# Minibinder changes against a DUF4325 domain-containing protein

The target is a DUF4325 domain-containing protein from *Clostridium intestinale*.

Target sequence: MKIKIGFENEDGSEEIKVFESLKLKGRALRRYLEVQDVLEDAQRVGTFNTSHFDLMMEFIVECFGNKFTTDELLDGVDIEDIYLHYKTLSKEIQDKTTKKMKNISKN

Starting binder: SDYERQLRNFIAAYPAVEDAQERGGKEEALERLVRYFVRNGLTEEEARALAKKYFAKIEKYFASQ

Co-folded model of the target and the binder:
């Protein structure tokens, strides 16, 4: 997965940098499950707040190998796109898990 | 805060778009999202404008993947 992050230059212009995620393996799945448990509970009961959003951003940063910070992500990407980036990572992890389970049941 | 409320509204739009993409019935999914926004304090006009905006943004995002 690739994402674009805007960085402000000294002259006030914006430079877009492109980052690529790590290969998403079992560690990413374990982290996803931990994060998703917290976020699903918060969304279900309507208590979603900035601490939950920070957790979502931490997960994204980890999936990208800490090549940028959560502050850089928040400053350089629209808030809605940050959420959609999380959902995209989530789907990649789920698809890999589902594909693996499907192959096991075929054998 | 206004930031948190905006984010919660956008997060609520995602499963409505996902349902429409998987099962069809975009107009029904849109109407459910409009009712959700009205319940959360928007006028029907505001709710419909926001629902259409978020549907389009989410659809565009995944079309560009």
């Amino acid at each position: 997965m690739k994402i674009k992050i805007g960085f402000e230059n000294e002259d006030g212009s914006e430079e877009i940098k492109v980052f690529e995620s790590l290969k998403l393996k079992g560690r990413a799945l374990r982290r996803y499950l931990e994060v998703q448990d917290v976020l699903e509970d918060a969304q279900r009961v309507g208590t979603f707040n900035t601490s939950h959003f920070d957790l979502m951003m931490e997960f994204i940063v980890e999936c990208f190998g800490n090549k940028f910070t959560t502050d850089e992500l928040l400053d350089g990407v629209d808030i809605e796109d940050i959420y959609l980036h999380y959902k995209t990572l989530s789907k990649e992890i789920q698809d890999k898990t589902t594909k693996k389970m499907k192959n096991i049941s075929k054998n | 805060s206004d930031y948190e409320r905006q984010l919660r509204n956008f997060i609520a739009a995602y499963p409505a778009v996902e349902d429409a993409q998987e099962r069809g019935g975009k107009e029904e999914a849109l109407e459910r999202l409009v009712r959700y926004f009205v319940r959360n304090g928007l006028t029907e006009e505001e709710a419909r404008a926001l629902a259409k905006k978020y549907f389009a943004k989410i659809e565009k995002y995944f079309a560009s993947q």

All structures and binding outcomes here are computed predictions, and none comes from an experiment.

## 1. Candidate K53R

Binder K53, on helix 3, has no stable contact with the target. With arginine there, computed binding is essentially unchanged, and the starting design remains the running best. R53 forms a salt bridge with target E80, but pairing these charges brings no evident gain.

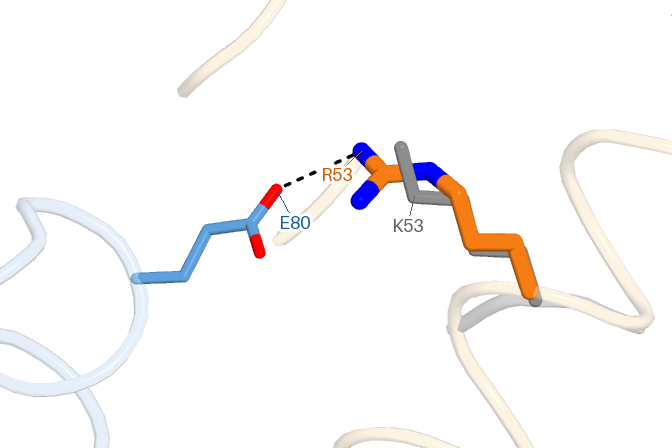
K53R beside target E80, with the old side chain in gray, the new one in orange and the target in blue. Only one of the repeated predictions is pictured each time, with dashes for its possible hydrogen bonds; the discussion ignores those that don't recur across predictions.

## 2. Candidate Y14W

Binder Y14, on helix 1, lies against target Y83, L84 and K87. Tryptophan makes a poorer predicted binder. It touches the same residues, so the larger ring may simply fit less comfortably.

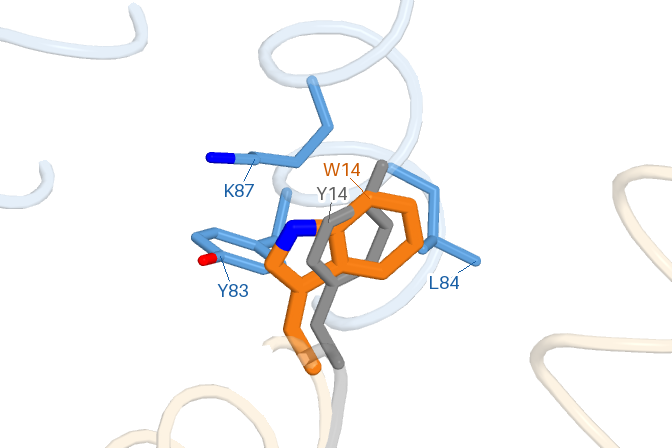
Y14W with target Y83, L84 and K87.

## 3. Candidate I11V, K57D, F62L

On helix 1, binder I11 contacts target Q43, F48 and Y83. On helix 3, K57 rests against target E80 and forms a salt bridge with D81, while F62 touches target L84.

The modelled interface deteriorates sharply, leaving no reliable placement for the binder. Two hydrophobic side chains shrink and a negative charge arrives beside acidic residues, but their effects cannot be separated.

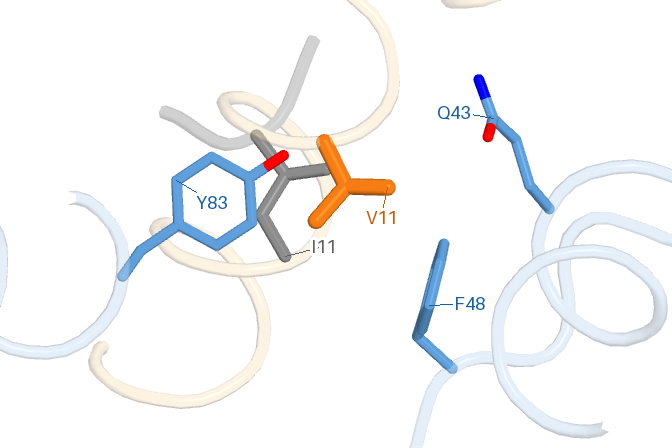
I11V with target Q43, F48 and Y83.

## 4. Candidate F10A

Binder F10, on helix 1, nestles against target E80, Y83 and L84. Alanine scores far below the running best, and the predicted docking becomes uncertain. Removing the ring probably takes away central hydrophobic packing.

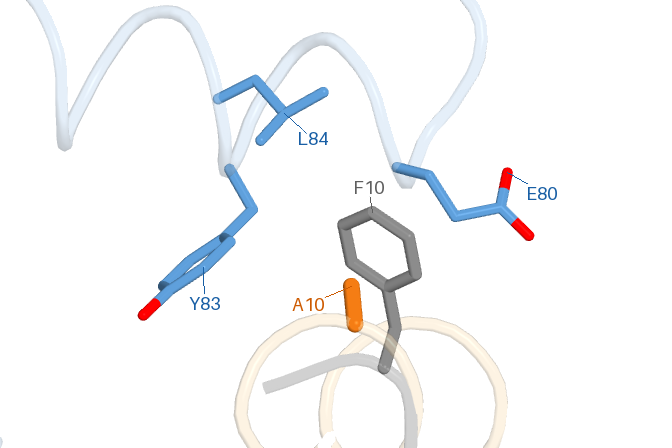
F10A with target E80, Y83 and L84.

## 5. Candidate K57N

This change replaces only the binder lysine that meets target E80 and D81. It is predicted to be very damaging, and no dependable pose emerges. Short, neutral asparagine cannot form the salt bridge, which suggests that this acidic patch needs a positive partner.

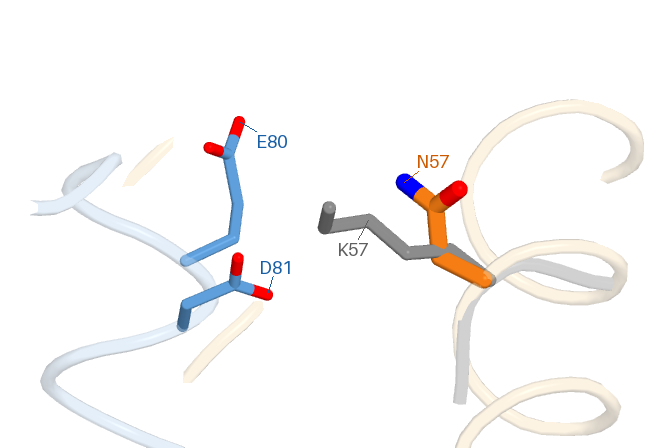
K57N laid onto the earlier design's pose, with target E80 and D81.

## 6. Candidate E4Y, I11L, K57N

Binder E4, on helix 1, touches target N49 and T50 and hydrogen-bonds to the T50 backbone. I11 meets target Q43, F48 and Y83, and K57 meets E80 and D81.

Computed binding drops steeply, with the binder's position unresolved. K57N does this by itself, so the candidate says little about the other two changes.

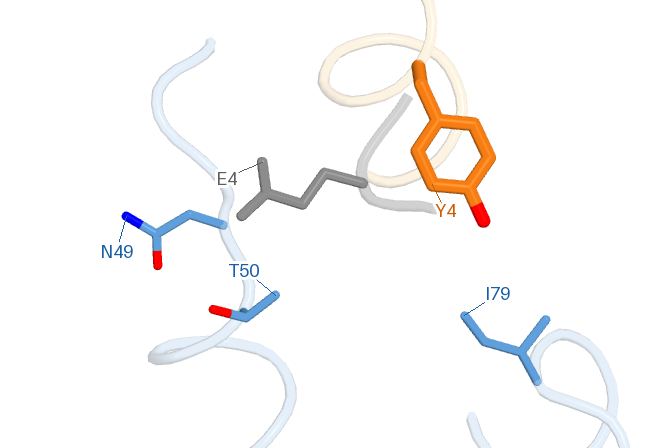
E4Y laid onto the earlier design's pose, with target N49, T50 and I79.

## 7. Candidate E4S

Serine replaces the binder glutamate that contacts target N49 and T50. The modelled interface deteriorates. S4 only grazes T50 and lacks the backbone hydrogen bond, probably because it is too short.

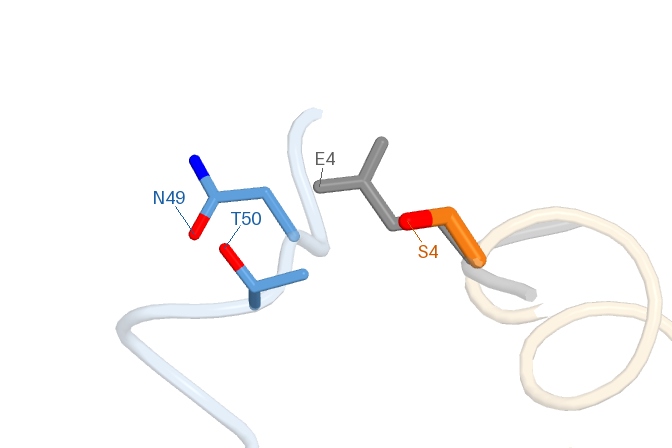
E4S with target N49 and T50.

## 8. Candidate E4L

The same glutamate, next to target N49 and T50, becomes leucine. This is predicted to be tolerated, though without a gain, so the running best stands. L4 rests against N49 and has no hydrogen bond to T50, suggesting that packing can make up for that bond.

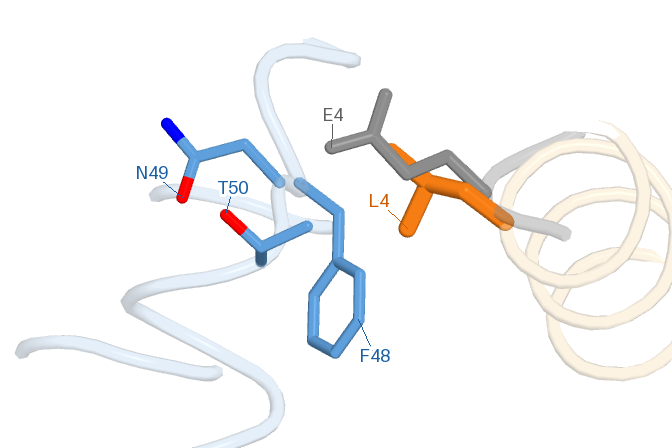
E4L with target F48, N49 and T50.

## 9. Candidate F10Y

This change adds a hydroxyl to the binder ring that sits against target E80, Y83 and L84. The result is a much poorer predicted binder, with no trustworthy pose. The site may have neither room nor a bonding partner for the added polar group.

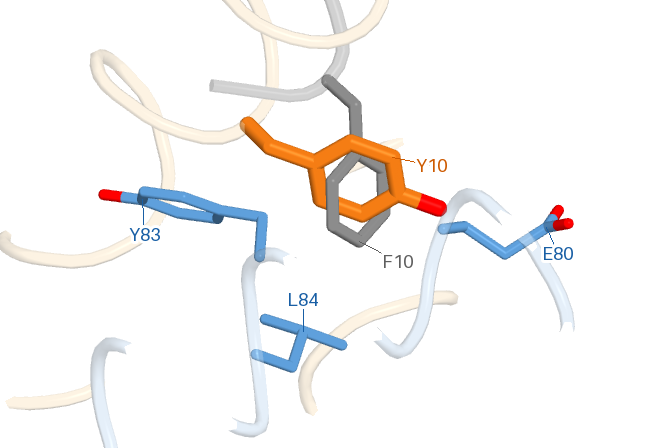
F10Y with target E80, Y83 and L84.

## 10. Candidate E4Y

Tyrosine now replaces binder E4, the neighbor of target N49 and T50, with no accompanying changes. The modelled interface improves, and this becomes the running best.

Y4 covers both N49 and T50, and its broad ring may compensate for the lost hydrogen bond. Elsewhere, binder Y61 gains a hydrogen bond to the backbone of target T88, while binder R8 and I58 lose contact with target F48 and L84, respectively. The benefit may therefore not be purely local.

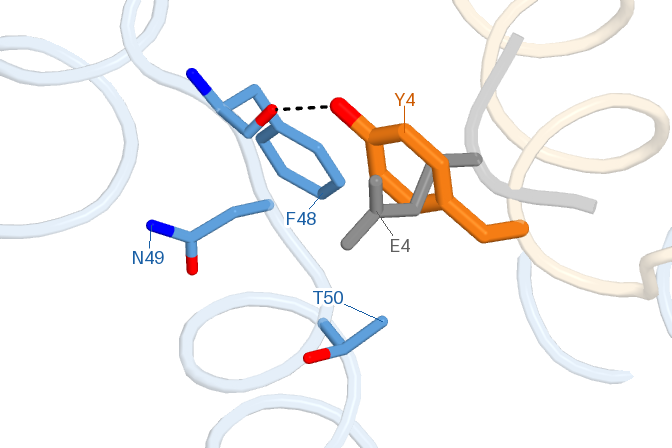
E4Y with target F48, N49 and T50.

## 11. Candidate L7Q

Binder L7, on helix 1, sits among target F48, F53 and I79. With glutamine, computed binding goes down. Q7 keeps F53 and I79 but loses F48, and a new contact between binder Y3 and target L74 does not compensate. A polar amide is probably a poor match for this hydrophobic cluster.

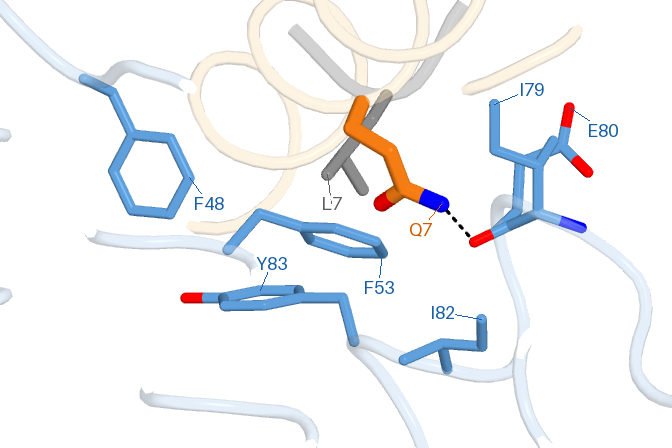
L7Q with target F48, F53, I79, E80, I82 and Y83.

## 12. Candidate Y4F

Binder Y4, lying against target N49 and T50, loses its hydroxyl. The candidate scores below the running best in the prediction. F4 keeps those contacts and adds target F48, and binder I11 picks up target Q43, so the contacts do not explain the decline.

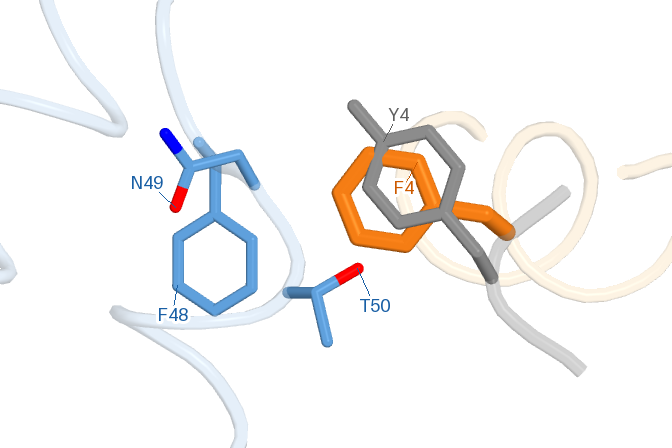
Y4F with target F48, N49 and T50.

## 13. Candidate I11E

In the running best, binder I11 touches target F48 and Y83. Glutamate here is predicted to be severely damaging.

The binder shifts, bringing E11 against target K87. Binder Y14 hydrogen-bonds to target T88, and binder E18 forms a salt bridge with target K91. Meanwhile, binder Y4, L7 and Y14 lose target T50, I79 and Y83, respectively. The aromatic patch seems to reject the charge, and the new polar contacts do not repay the lost packing.

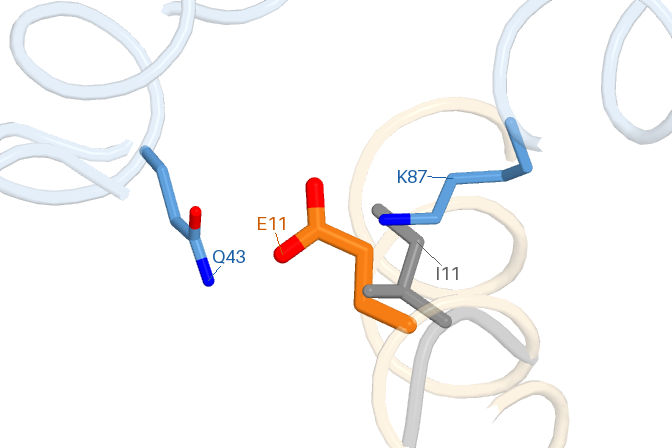
I11E with target Q43 and K87, the old binder laid onto the new pose.

## 14. Candidate P15N

Binder P15, on helix 1, only brushes target Q43. Asparagine is predicted to be advantageous and joins Y4 in the running best. N15 makes equally slight contact with Q43, so the contacts offer no explanation. Replacing proline restores a backbone NH and may relax the helix.

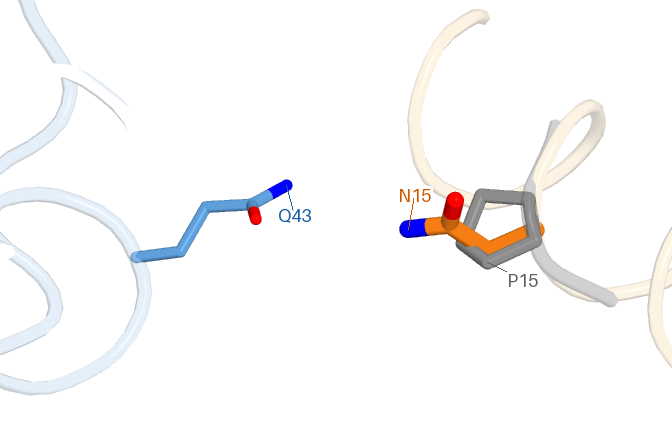
P15N with target Q43.

## 15. Candidate Y4F, L7K, K57Y

In the running best, binder Y4 touches target T50, L7 contacts target F48, F53, I79 and Y83, and K57 pairs with target D81.

Computed binding falls a long way, and the model finds no convincing arrangement. A charge enters the hydrophobic cluster, the salt bridge becomes impossible, and Y4F is already unfavorable alone in candidate 12. Each could contribute.

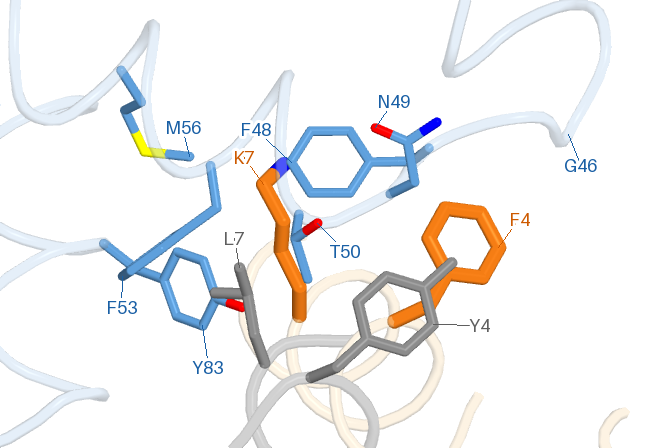
L7K and Y4F with target G46, F48, N49, T50, F53, M56 and Y83.

## 16. Candidate D2L, Y4E, F37Y

Binder D2, in a loop, and F37, on helix 2, have no lasting target contacts, while Y4 touches target T50. The combination is a better predicted binder and becomes the running best.

The restored E4 contacts target N49 and T50, hydrogen-bonding to both the backbone and side chain of T50. Binder N15 gains a hydrogen bond to the backbone of target Q43, and L7 loses target Y83. L2 and Y37 still make no stable target contact. The new bonds may help, but no single change can be credited, especially as tyrosine outscores glutamate in candidate 10.

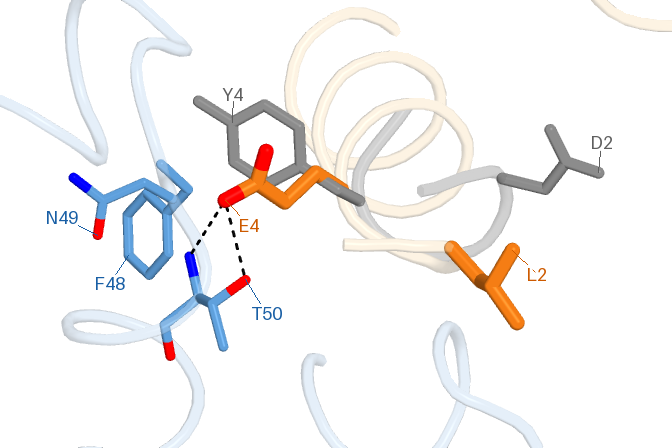
Y4E and D2L with target F48, N49 and T50.

## 17. Candidate F10N

Asparagine replaces binder F10 against target E80, Y83 and L84. The modelled interface deteriorates drastically, and the pose is no longer well defined. Together with alanine and tyrosine, this suggests that the site needs a large, wholly nonpolar side chain.

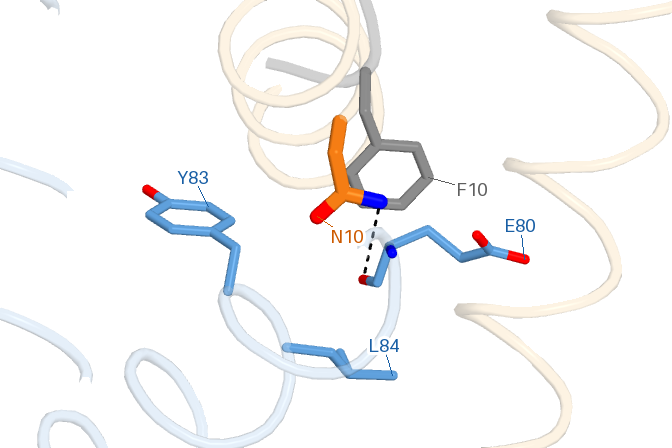
F10N with target E80, Y83 and L84.

## What this target wants from a binder

Candidate 16 is the best design overall, with a confidently modelled interface and far better predicted binding than the start. It carries D2L, P15N and F37Y, with position 4 back at glutamate.

Final binder: SLYERQLRNFIAAYNAVEDAQERGGKEEALERLVRYYVRNGLTEEEARALAKKYFAKIEKYFASQ

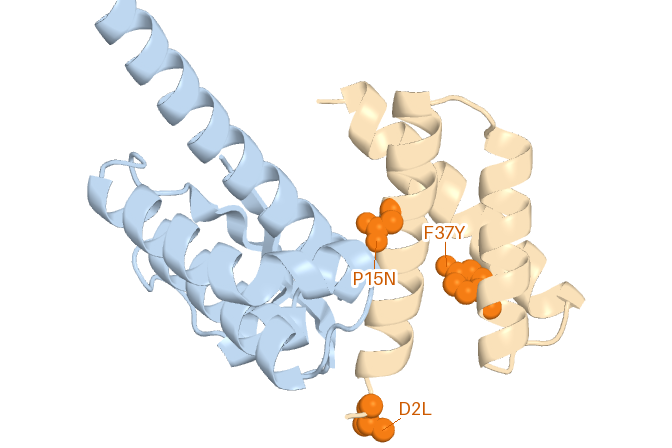
The final complex, with the target in pale blue, the binder in pale orange and side chains that differ from the start as orange spheres.

The predictions favor a hydrophobic face on binder helix 1: L7 against target F48, F53 and I79, F10 against E80, Y83 and L84, and I11 against Q43, F48 and Y83. Beside it, tyrosine is preferred to tryptophan at position 14. On helix 3, they favor lysine at 57, paired with target D81.

Binder position 4 is more permissive. Glutamate and tyrosine both appear in improved designs and leucine is tolerated, while serine falls below glutamate and phenylalanine below tyrosine. At 15, asparagine is favored over proline.

The final model also has hydrogen bonds from binder R8 to the backbone of target F48, from Q6 and Y54 to target E80, and from Y61 to target T88, though none of these binder positions is varied.

The predictions argue against polar or charged side chains at binder positions 7 and 11, shrinking F10 or adding a hydroxyl to it, and removing the positive charge at 57.